The target is FeoA from Actinomycetes, a small protein of the bacterial ferrous iron transport system.

Target sequence: MTRNLSDCDPGDACTLRRVLGPRPQARRLLELGLVPGTALRVVARGATGGLLVAAGTARVAVDATVARLLVVDAPAAA

The starting design is a minibinder of 83 residues: MSEIEKEAEDYAEAMFKELNEGRKLKMIFEGPGGDVFGLPNLDKELLKIKDPKERLKKLKEMVRDFLKEAKKAEEEYEKELNQ

A model of the two together, with the target as the first chain:
């Protein structure tokens, strides 16, 4: 099942599937390292809807708007 | 303290822990006019500050400023949609 990253809770692991938005915004997100296939884990959720996510060895803080642009797959149940 | 400032404190403390464990730090937000940009070398800038207390203080300031700019950009975009 796909959903936006903004719907994920701390502790969730997921895979980035698609970057939404107009081409310039989507291109910029890809250039900053948010590419489809990236494994993500939500570290924290902020009060305004932003997220801190783990992407490999990086920790990426995104605001609520960017979080809504990121479509993710939930991991399969173990 | 405002919601943005509290959120910045929470992010900064979590990010500072990760920085101390050798992790790279990035911030990504939507800027004015809907442009997306980020600070892909946040960890490198912070490591120029040798005093850990000053480093954490700087991180808090950077996160707070980053979140305020994101909030401001969102509000301006919504105004454009209502024209």
């Amino acid at each position: 099942m796909t959903r936006n990253l903004s719907d994920c809770d701390p502790g969730d692991a997921c895979t980035l599937r698609r970057v939404l938005g107009p081409r310039p915004q989507a291109r910029r997100l890809l250039e900053l390292g948010l590419v489809p296939g990236t494994a993500l884990r939500v570290v924290a959720r902020g009060a305004t809807g932003g997220l801190l996510v783990a992407a490999g060895t990086a920790r990426v803080a995104v605001d609520a708007t960017v979080a809504r642009l990121l479509v993710v797959d939930a991991p399969a149940a173990a | 303290m405002s919601e943005i400032e509290k959120e910045a404190e929470d992010y900064a403390e979590a990010m500072f822990k990760e920085l101390n464990e050798g992790r790279k730090l990035k911030m990504i937000f939507e800027g004015p006019g809907g442009d997306v940009f980020g600070l892909p070398n946040l960890d490198k800038e912070l490591l120029k500050i040798k005093d850990p207390k000053e480093r954490l203080k700087k991180l808090k300031e950077m996160v707070r400023d980053f979140l305020k700019e994101a909030k401001k950009a969102e509000e301006e975009y919504e105004k454009e949609l209502n024209q």

The site on the target comprises strands (including L51, L52 and A58 to V62), a turn around A47 and T48, the loop residues L34 and D63, and helices bearing Q25, R28, L29, L32 and T65. All structures and binding effects here are inferred by computation, and none has been observed. Each trial edits the parent, meaning the best binder so far. The first parent is the starting design, which has no reliably modelled position on the target.

How would you rate I4E/Y11K/E74V as a modification to the binder? Harmful to predicted binding, most likely. The first helix gains charges at positions 4 and 11, and the third loses one at 74. Neither version docks convincingly, so contacts cannot explain the decline, and the edits are dropped.

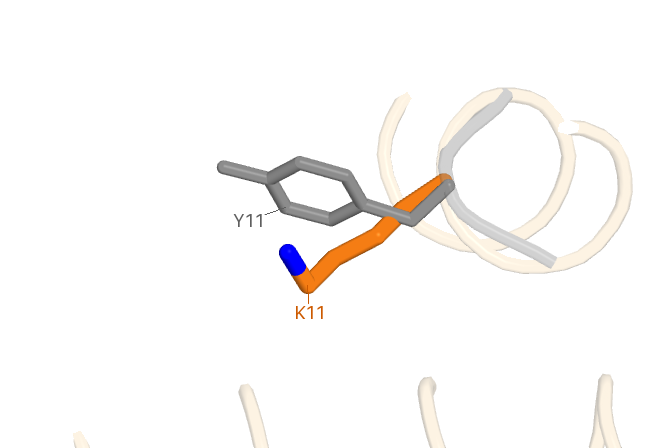
Y11K, with the old binder laid onto the new pose and no target residue near enough to draw; close-ups show old side chains in gray, new ones in orange and target residues in blue. Each close-up shows one of several predicted models, with close polar atoms joined by dashes; the discussion ignores those that don't recur across predictions.

Does the E30N variant hold on to the target more tightly? Seemingly yes, with a large predicted gain, and it becomes the parent. A well-defined complex appears. N30, on the binder's first strand, hydrogen bonds to target Q25, rests against target T65 and makes a backbone hydrogen bond to target D63. A glutamate would bring negative charge near that aspartate, so the neutral amide plausibly removes a repulsion.

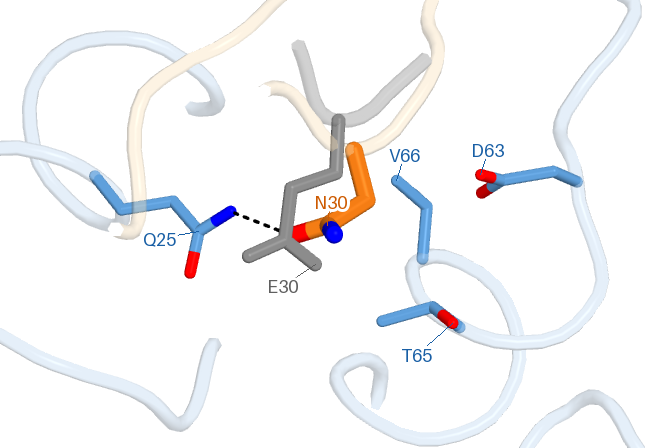
E30N with target Q25, D63, T65 and V66.

A basic question: what does L25A do to affinity for the target? It sharply reduces it in the prediction, and the leucine stays. Binder L25, on the first strand, only grazes target R59, yet with alanine the docking becomes uncertain. So faint a contact hardly explains the loss. The leucine may instead support the binder's own fold.

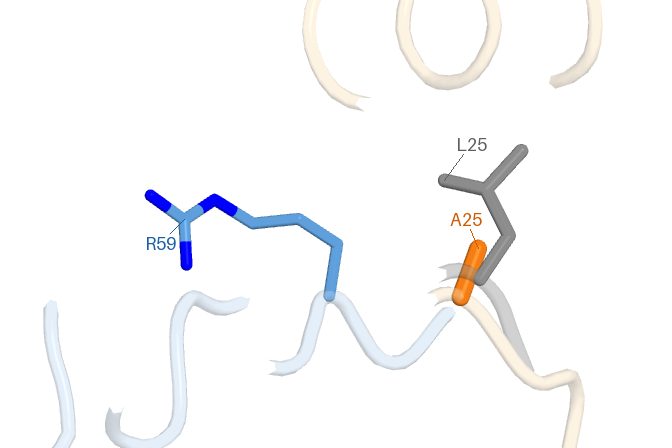
L25A beside target R59.

Would you expect Y11L to help this binder engage the target? Yes, it is predicted to help, and it is carried forward. The tyrosine, on the first helix, lies against target A61 and hydrogen bonds to the backbone of target V62. Leucine meets target G50 and L51 instead, while binder E7 gains hydrogen bonds to the backbone of target T48 and G49. The smaller side chain may let the helix settle against this turn, outweighing the hydrogen bonds that binder N30 and D35 lose with target Q25.

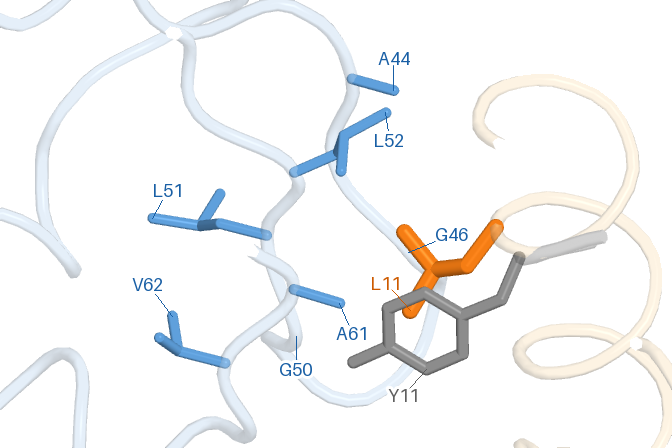
Y11L among target G50, L51, A61 and V62.

With E7D/K26Q/F29I, is binding tightened or loosened? Loosened, by the look of the model, so the parent stands. The shorter binder D7 still bonds to target T48 but misses the backbone of target G49 and G50. On the binder's first strand, Q26 keeps the backbone pairing but loses lysine's hydrogen bond to target L32. Binder I29 touches only target D63, where phenylalanine also covers A61 and V62. Any of these losses could matter.

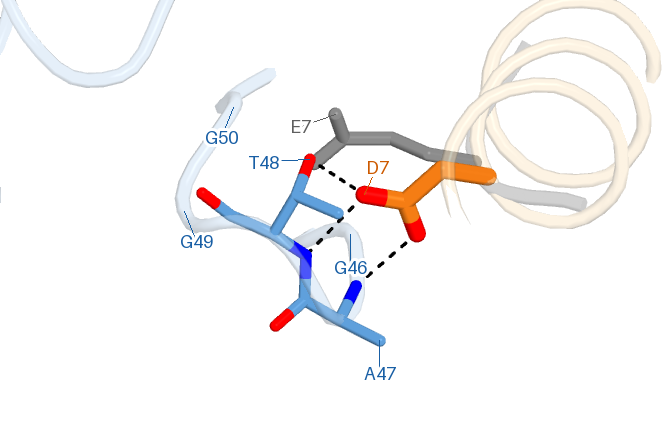
E7D at the target turn from G46 to G50.

How would you rate V36I? Most likely neutral for predicted binding, and it is not kept. On the binder's second strand, valine touches target R28, and the larger isoleucine also reaches target Q25 and L29. Wider contact alone brings no clear gain.

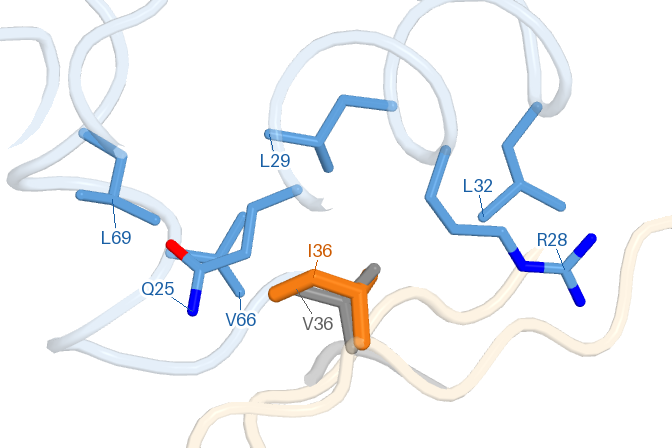
V36I facing target Q25, R28 and L29.

Does the E3A/E7A/K24Q variant grip more tightly? Seemingly not; its predicted grip stays similar, and the parent remains. Binder position 3 only brushes the target turn either way. Binder A7 gives up glutamate's hydrogen bonds but still touches target A47 and T48, while binder Q24 keeps its strand pairing and adds a hydrogen bond to target T57. Either the E7 bonds are dispensable or the other edits compensate.

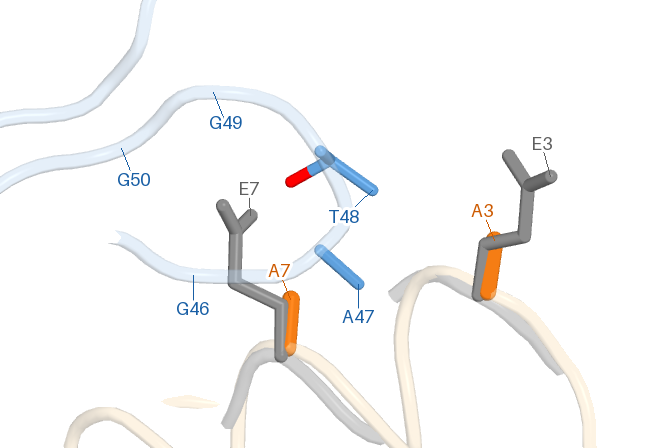
E7A and E3A beside target A47, T48 and G49.

What does V36I/P40V/Y77K do to affinity? It raises the predicted affinity, giving a new parent. Binder I36 again spans target Q25, R28 and L29. In a binder loop, V40 has less contact with target L32 than proline does, and position 77 in the third helix makes no lasting contact before or after. Since V36I alone is neutral, the gain presumably involves the other edits or the combination, in a way the contacts do not reveal.

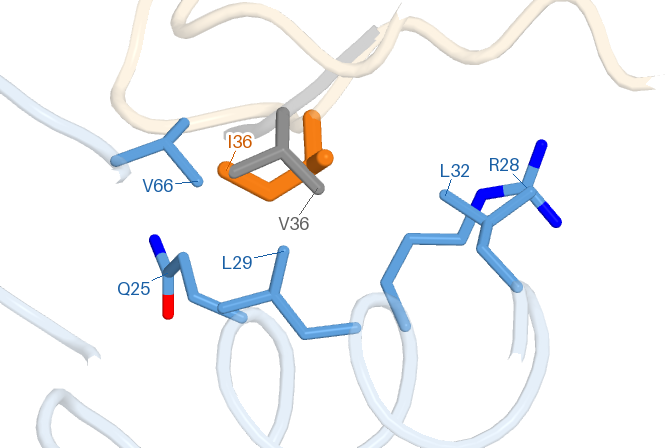
V36I with target Q25, R28, L29 and L32.

Would you expect K26F/F29E/I36V to help engagement? No, it should hinder it according to the model, and it is discarded. Binder F26 preserves the backbone pairing and touches target A58 and V60. Binder E29, however, loses phenylalanine's hold on target A61, V62 and D63, and binder V36 reaches only target R28. Trading an aromatic ring for an acid near target D63 is a plausible cause, though it is not tested alone.

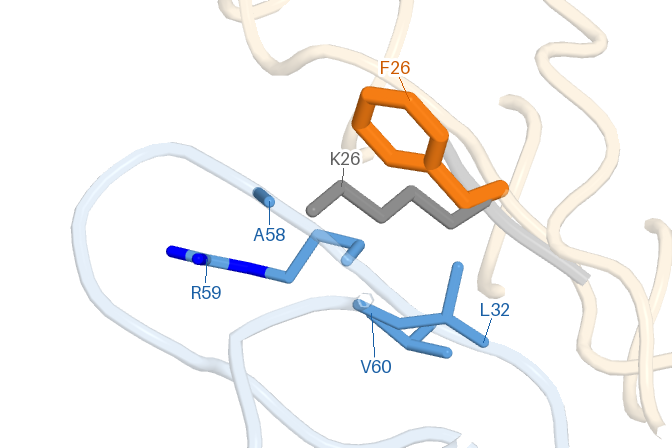
K26F near target L32, A58, R59 and V60.

With E7S/L11W/R23W, is binding tightened or loosened? Greatly loosened, the prediction suggests, so none of these is kept. Binder S7 scarcely reaches the target turn. Binder W11 touches more than leucine does, adding target G46, L52 and A61, and W23 in the binder's loop removes a positive charge beside target R59. Those look like gains, but tryptophan may be too bulky at 11, which would fit leucine's advantage over tyrosine.

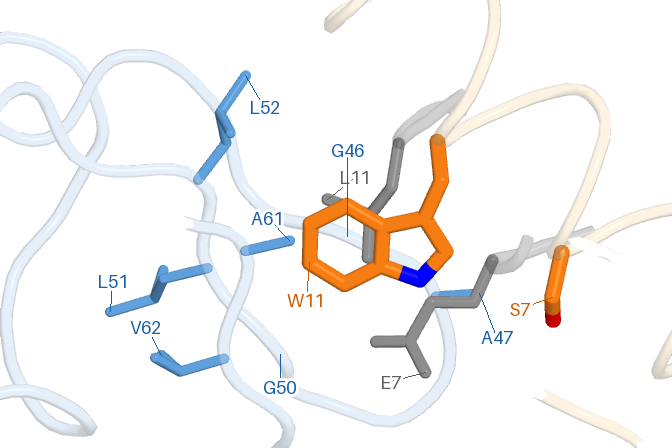
L11W and E7S with target G46, A47, G50, L51, L52 and A61.

How would you rate A14M? Neutral, most likely, for computed binding, so alanine stays. On the binder's first helix, alanine skims target A44 and L52, whereas methionine sits firmly against A44. Small contact gains elsewhere come with binder L11 losing target L51, so the changes may cancel.

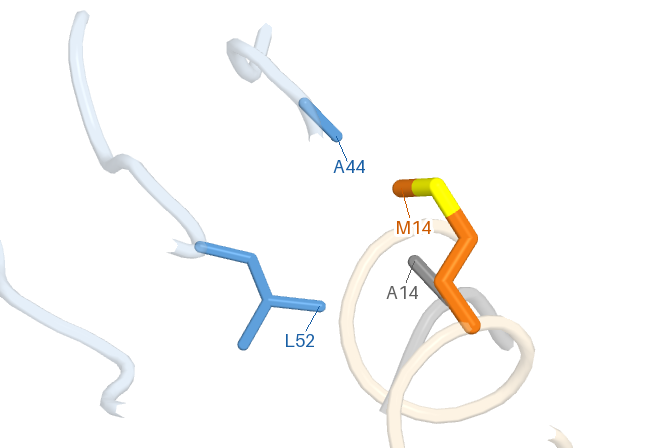
A14M beside target A44 and L52.

Does the I4M/E7L/I36L variant hold on more tightly? Seemingly not; its predicted grip loosens greatly, and it is set aside. Binder M4 loses a faint contact with target T48. Binder L7 cannot hydrogen bond through its side chain and moves toward target G50, V62 and D63, while binder L36 exchanges target R28 and L29 for V66. Binder K24 also loses its pairing with target T57. Because alanine at 7 is tolerated in an earlier trial, the shifted pose seems a better explanation than the missing glutamate bonds alone.

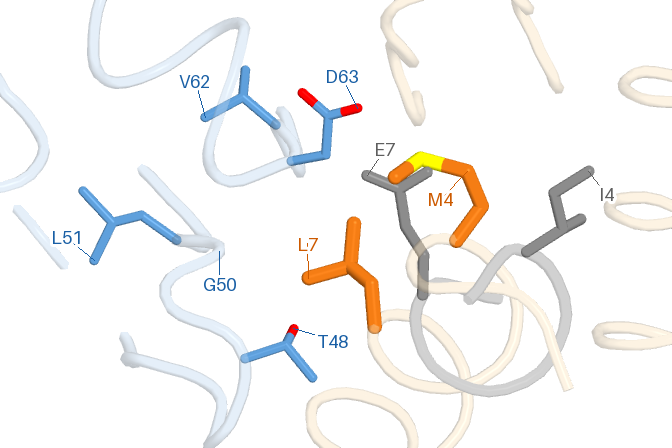
E7L and I4M, with the old binder laid onto the new pose, near target T48, G50, V62 and D63.

What does M27L do to affinity? It leaves the predicted affinity about where it is, and the parent is unchanged. Both hydrophobic side chains, on the binder's first strand, make only glancing contact with target A61, so there is apparently little to gain or lose.

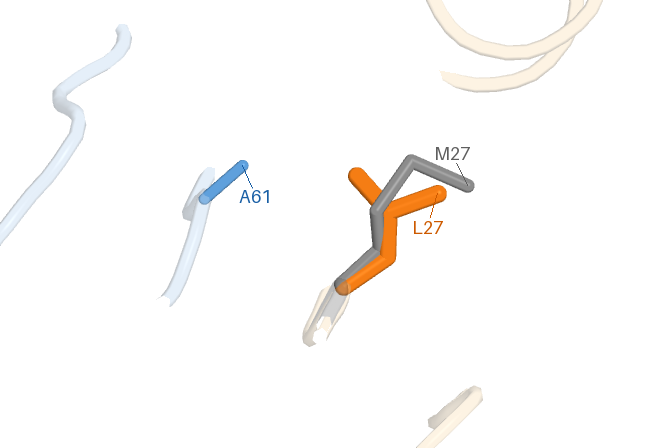
M27L next to target A61.

Would you expect E80K to help engagement? No, predicted engagement seems unaffected, and the edit is not adopted. Position 80, on the binder's third helix, has no persistent contact with the target as either residue, which probably explains why reversing its charge matters so little.

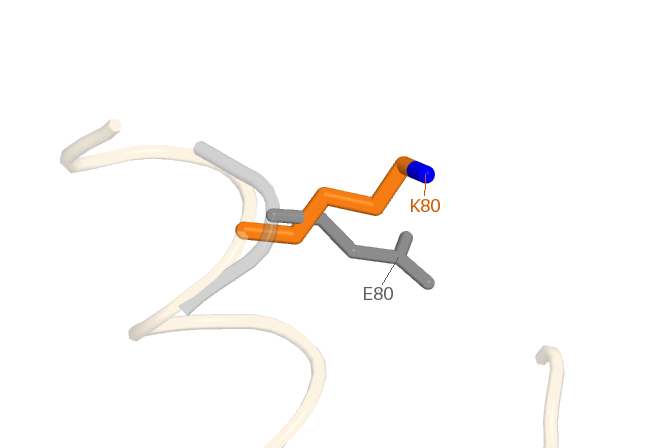
E80K, with no target residue near enough to draw.

With K17E/R23K/L67V, is binding tightened or loosened? Tightened, by the look of the model, and this becomes the parent. Position 17 on the binder's first helix stays clear of the target. Binder K23, like the arginine, holds a positive charge against target R59, and V67 in the binder's third helix loses leucine's contact with target D63. These contacts do not explain the gain. It may come from the first helix, where binder E3, K6 and D10 now meet target T48, A47 and G46 respectively, but no single edit can be credited.

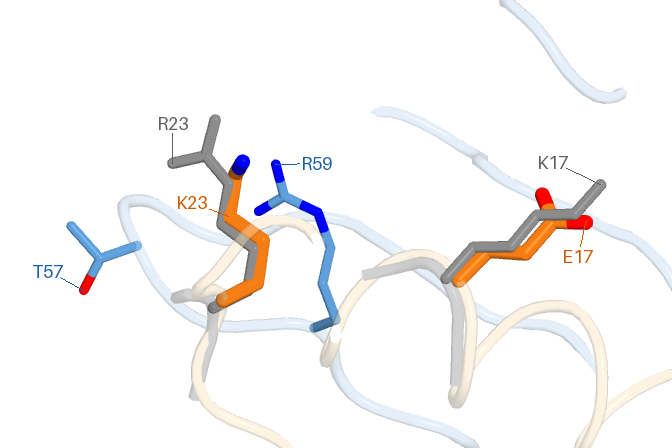
R23K and K17E, with target T57 and R59.

How would you rate D10R/K23D/E74D? Most likely very harmful to predicted binding, and it is rejected. In the parent, binder D10 touches target G46 and hydrogen bonds to the backbone of target A47, while binder K23 and E74 sit near like charges, target R59 and D63 respectively. An acid at 23 looks attractive, but the variant has no dependable docked position. Arginine at 10 may disrupt the fit at the turn, although the cause cannot be isolated.

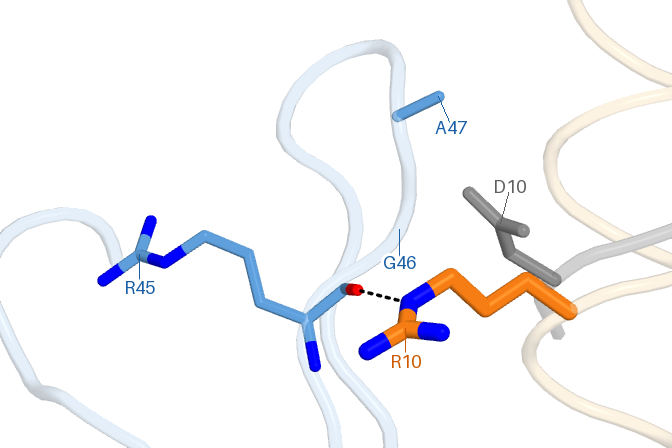
D10R with target R45, G46 and A47.

Does the K24M/F29D/I36Q variant grip more tightly? Seemingly not; its predicted grip is far weaker, so the parent stays. Binder M24 retains the backbone pairing with target T57 and R59. Binder D29 loses the contacts with target A61, V62 and D63, and the polar binder Q36 is left just brushing target Q25. Binder D10 also leaves the turn. The loss of hydrophobic packing at 29 and 36 is a likely contributor.

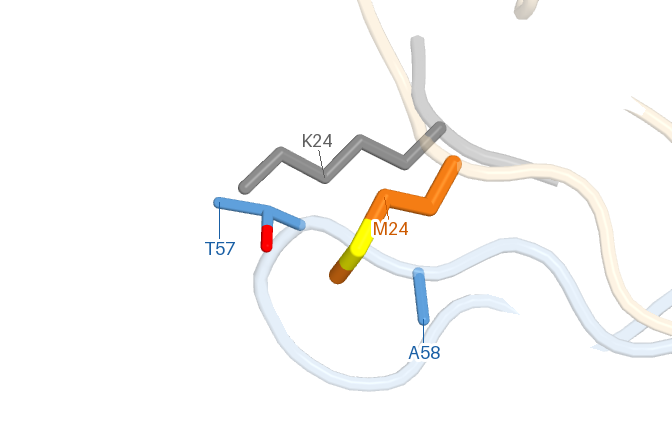
K24M beside target T57 and A58.

What does K23H/N30E/V40P do to affinity? It reduces the predicted affinity by a large margin, and it is not kept. Binder H23 hydrogen bonds to target R59, and binder P40 regains contact with target L32. Binder E30 makes the same contacts as asparagine, with target D63 and T65, but restores a negative charge there, and binder E3 and D10 slip off the turn. Given the effect of E30N alone, repulsion from target D63 is the leading suspect.

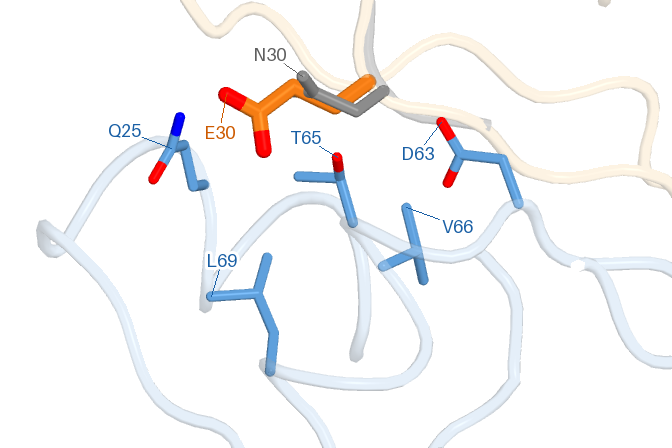
N30E with target Q25, D63, T65 and V66.

Would you expect L25P/K26E/I28A to help engagement? No, it is predicted to hinder it severely, and the parent is retained. All of these lie on the binder's first strand. Binder P25 presses against target R59, but proline lacks a backbone NH and tends to distort strands. Binder E26 keeps its pairing while trading contact with target V60 for L32. Binder A28 also stays paired, but loses isoleucine's packing against target L32, L34 and V60. Both strand distortion and the vacated hydrophobic patch could contribute.

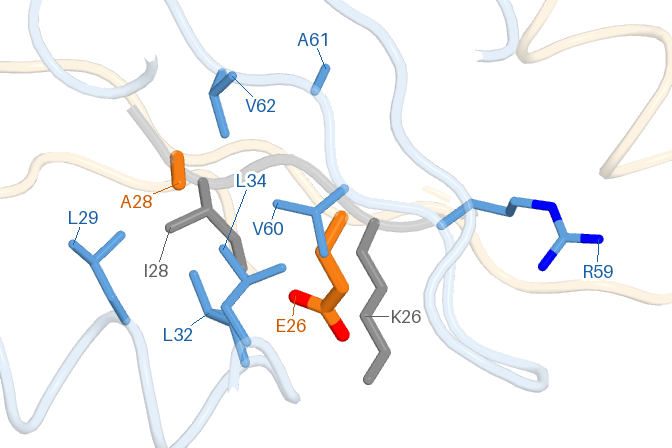
I28A and K26E with target L32, L34, R59, V60 and A61.

The best design overall is the parent from the K17E/R23K/L67V trial, which also carries Y11L, E30N, V36I, P40V and Y77K. It has a confidently modelled interface and far better predicted binding than the start.

Final sequence: MSEIEKEAEDLAEAMFEELNEGKKLKMIFNGPGGDIFGLVNLDKELLKIKDPKERLKKLKEMVRDFVKEAKKAEEEKEKELNQ

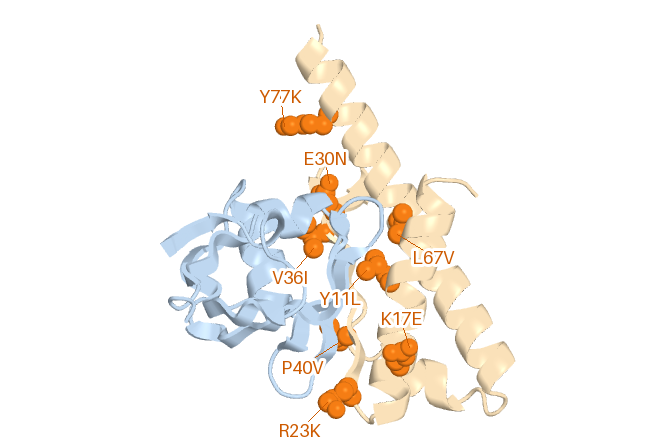
The final complex, with the target in pale blue, the binder in pale orange and side chains that differ from the start as orange spheres.

The predictions favor a binder that pairs a strand with the target's own, through the backbone of binder positions 24, 26 and 28 and target T57, R59 and A61. Hydrophobic side chains flank this pairing: binder I28 against target L32, L34 and V60, binder F29 across target A61 to D63, and binder I36 against target Q25, R28 and L29, where valine does about as well. Most of that support comes from combined edits. Single edits make a firmer case for neutral asparagine at binder position 30, leucine at 25 and leucine over tyrosine at 11.

In the favored model, the binder's first helix lies along the target turn from G46 to G50. Binder E7 and D10 hydrogen bond to its backbone, although E7 appears replaceable by alanine. Binder M15 covers target L52 and A61, and binder E18 forms a salt bridge with target R59, though neither is tested by an edit.

The predictions argue against acids at binder positions 29 and 30 near target D63, bulky rings at 11, arginine at 10, and alanine or proline at 25. They also give little reason to add contact for its own sake, since larger side chains at 14 or 36 alone leave computed binding much the same.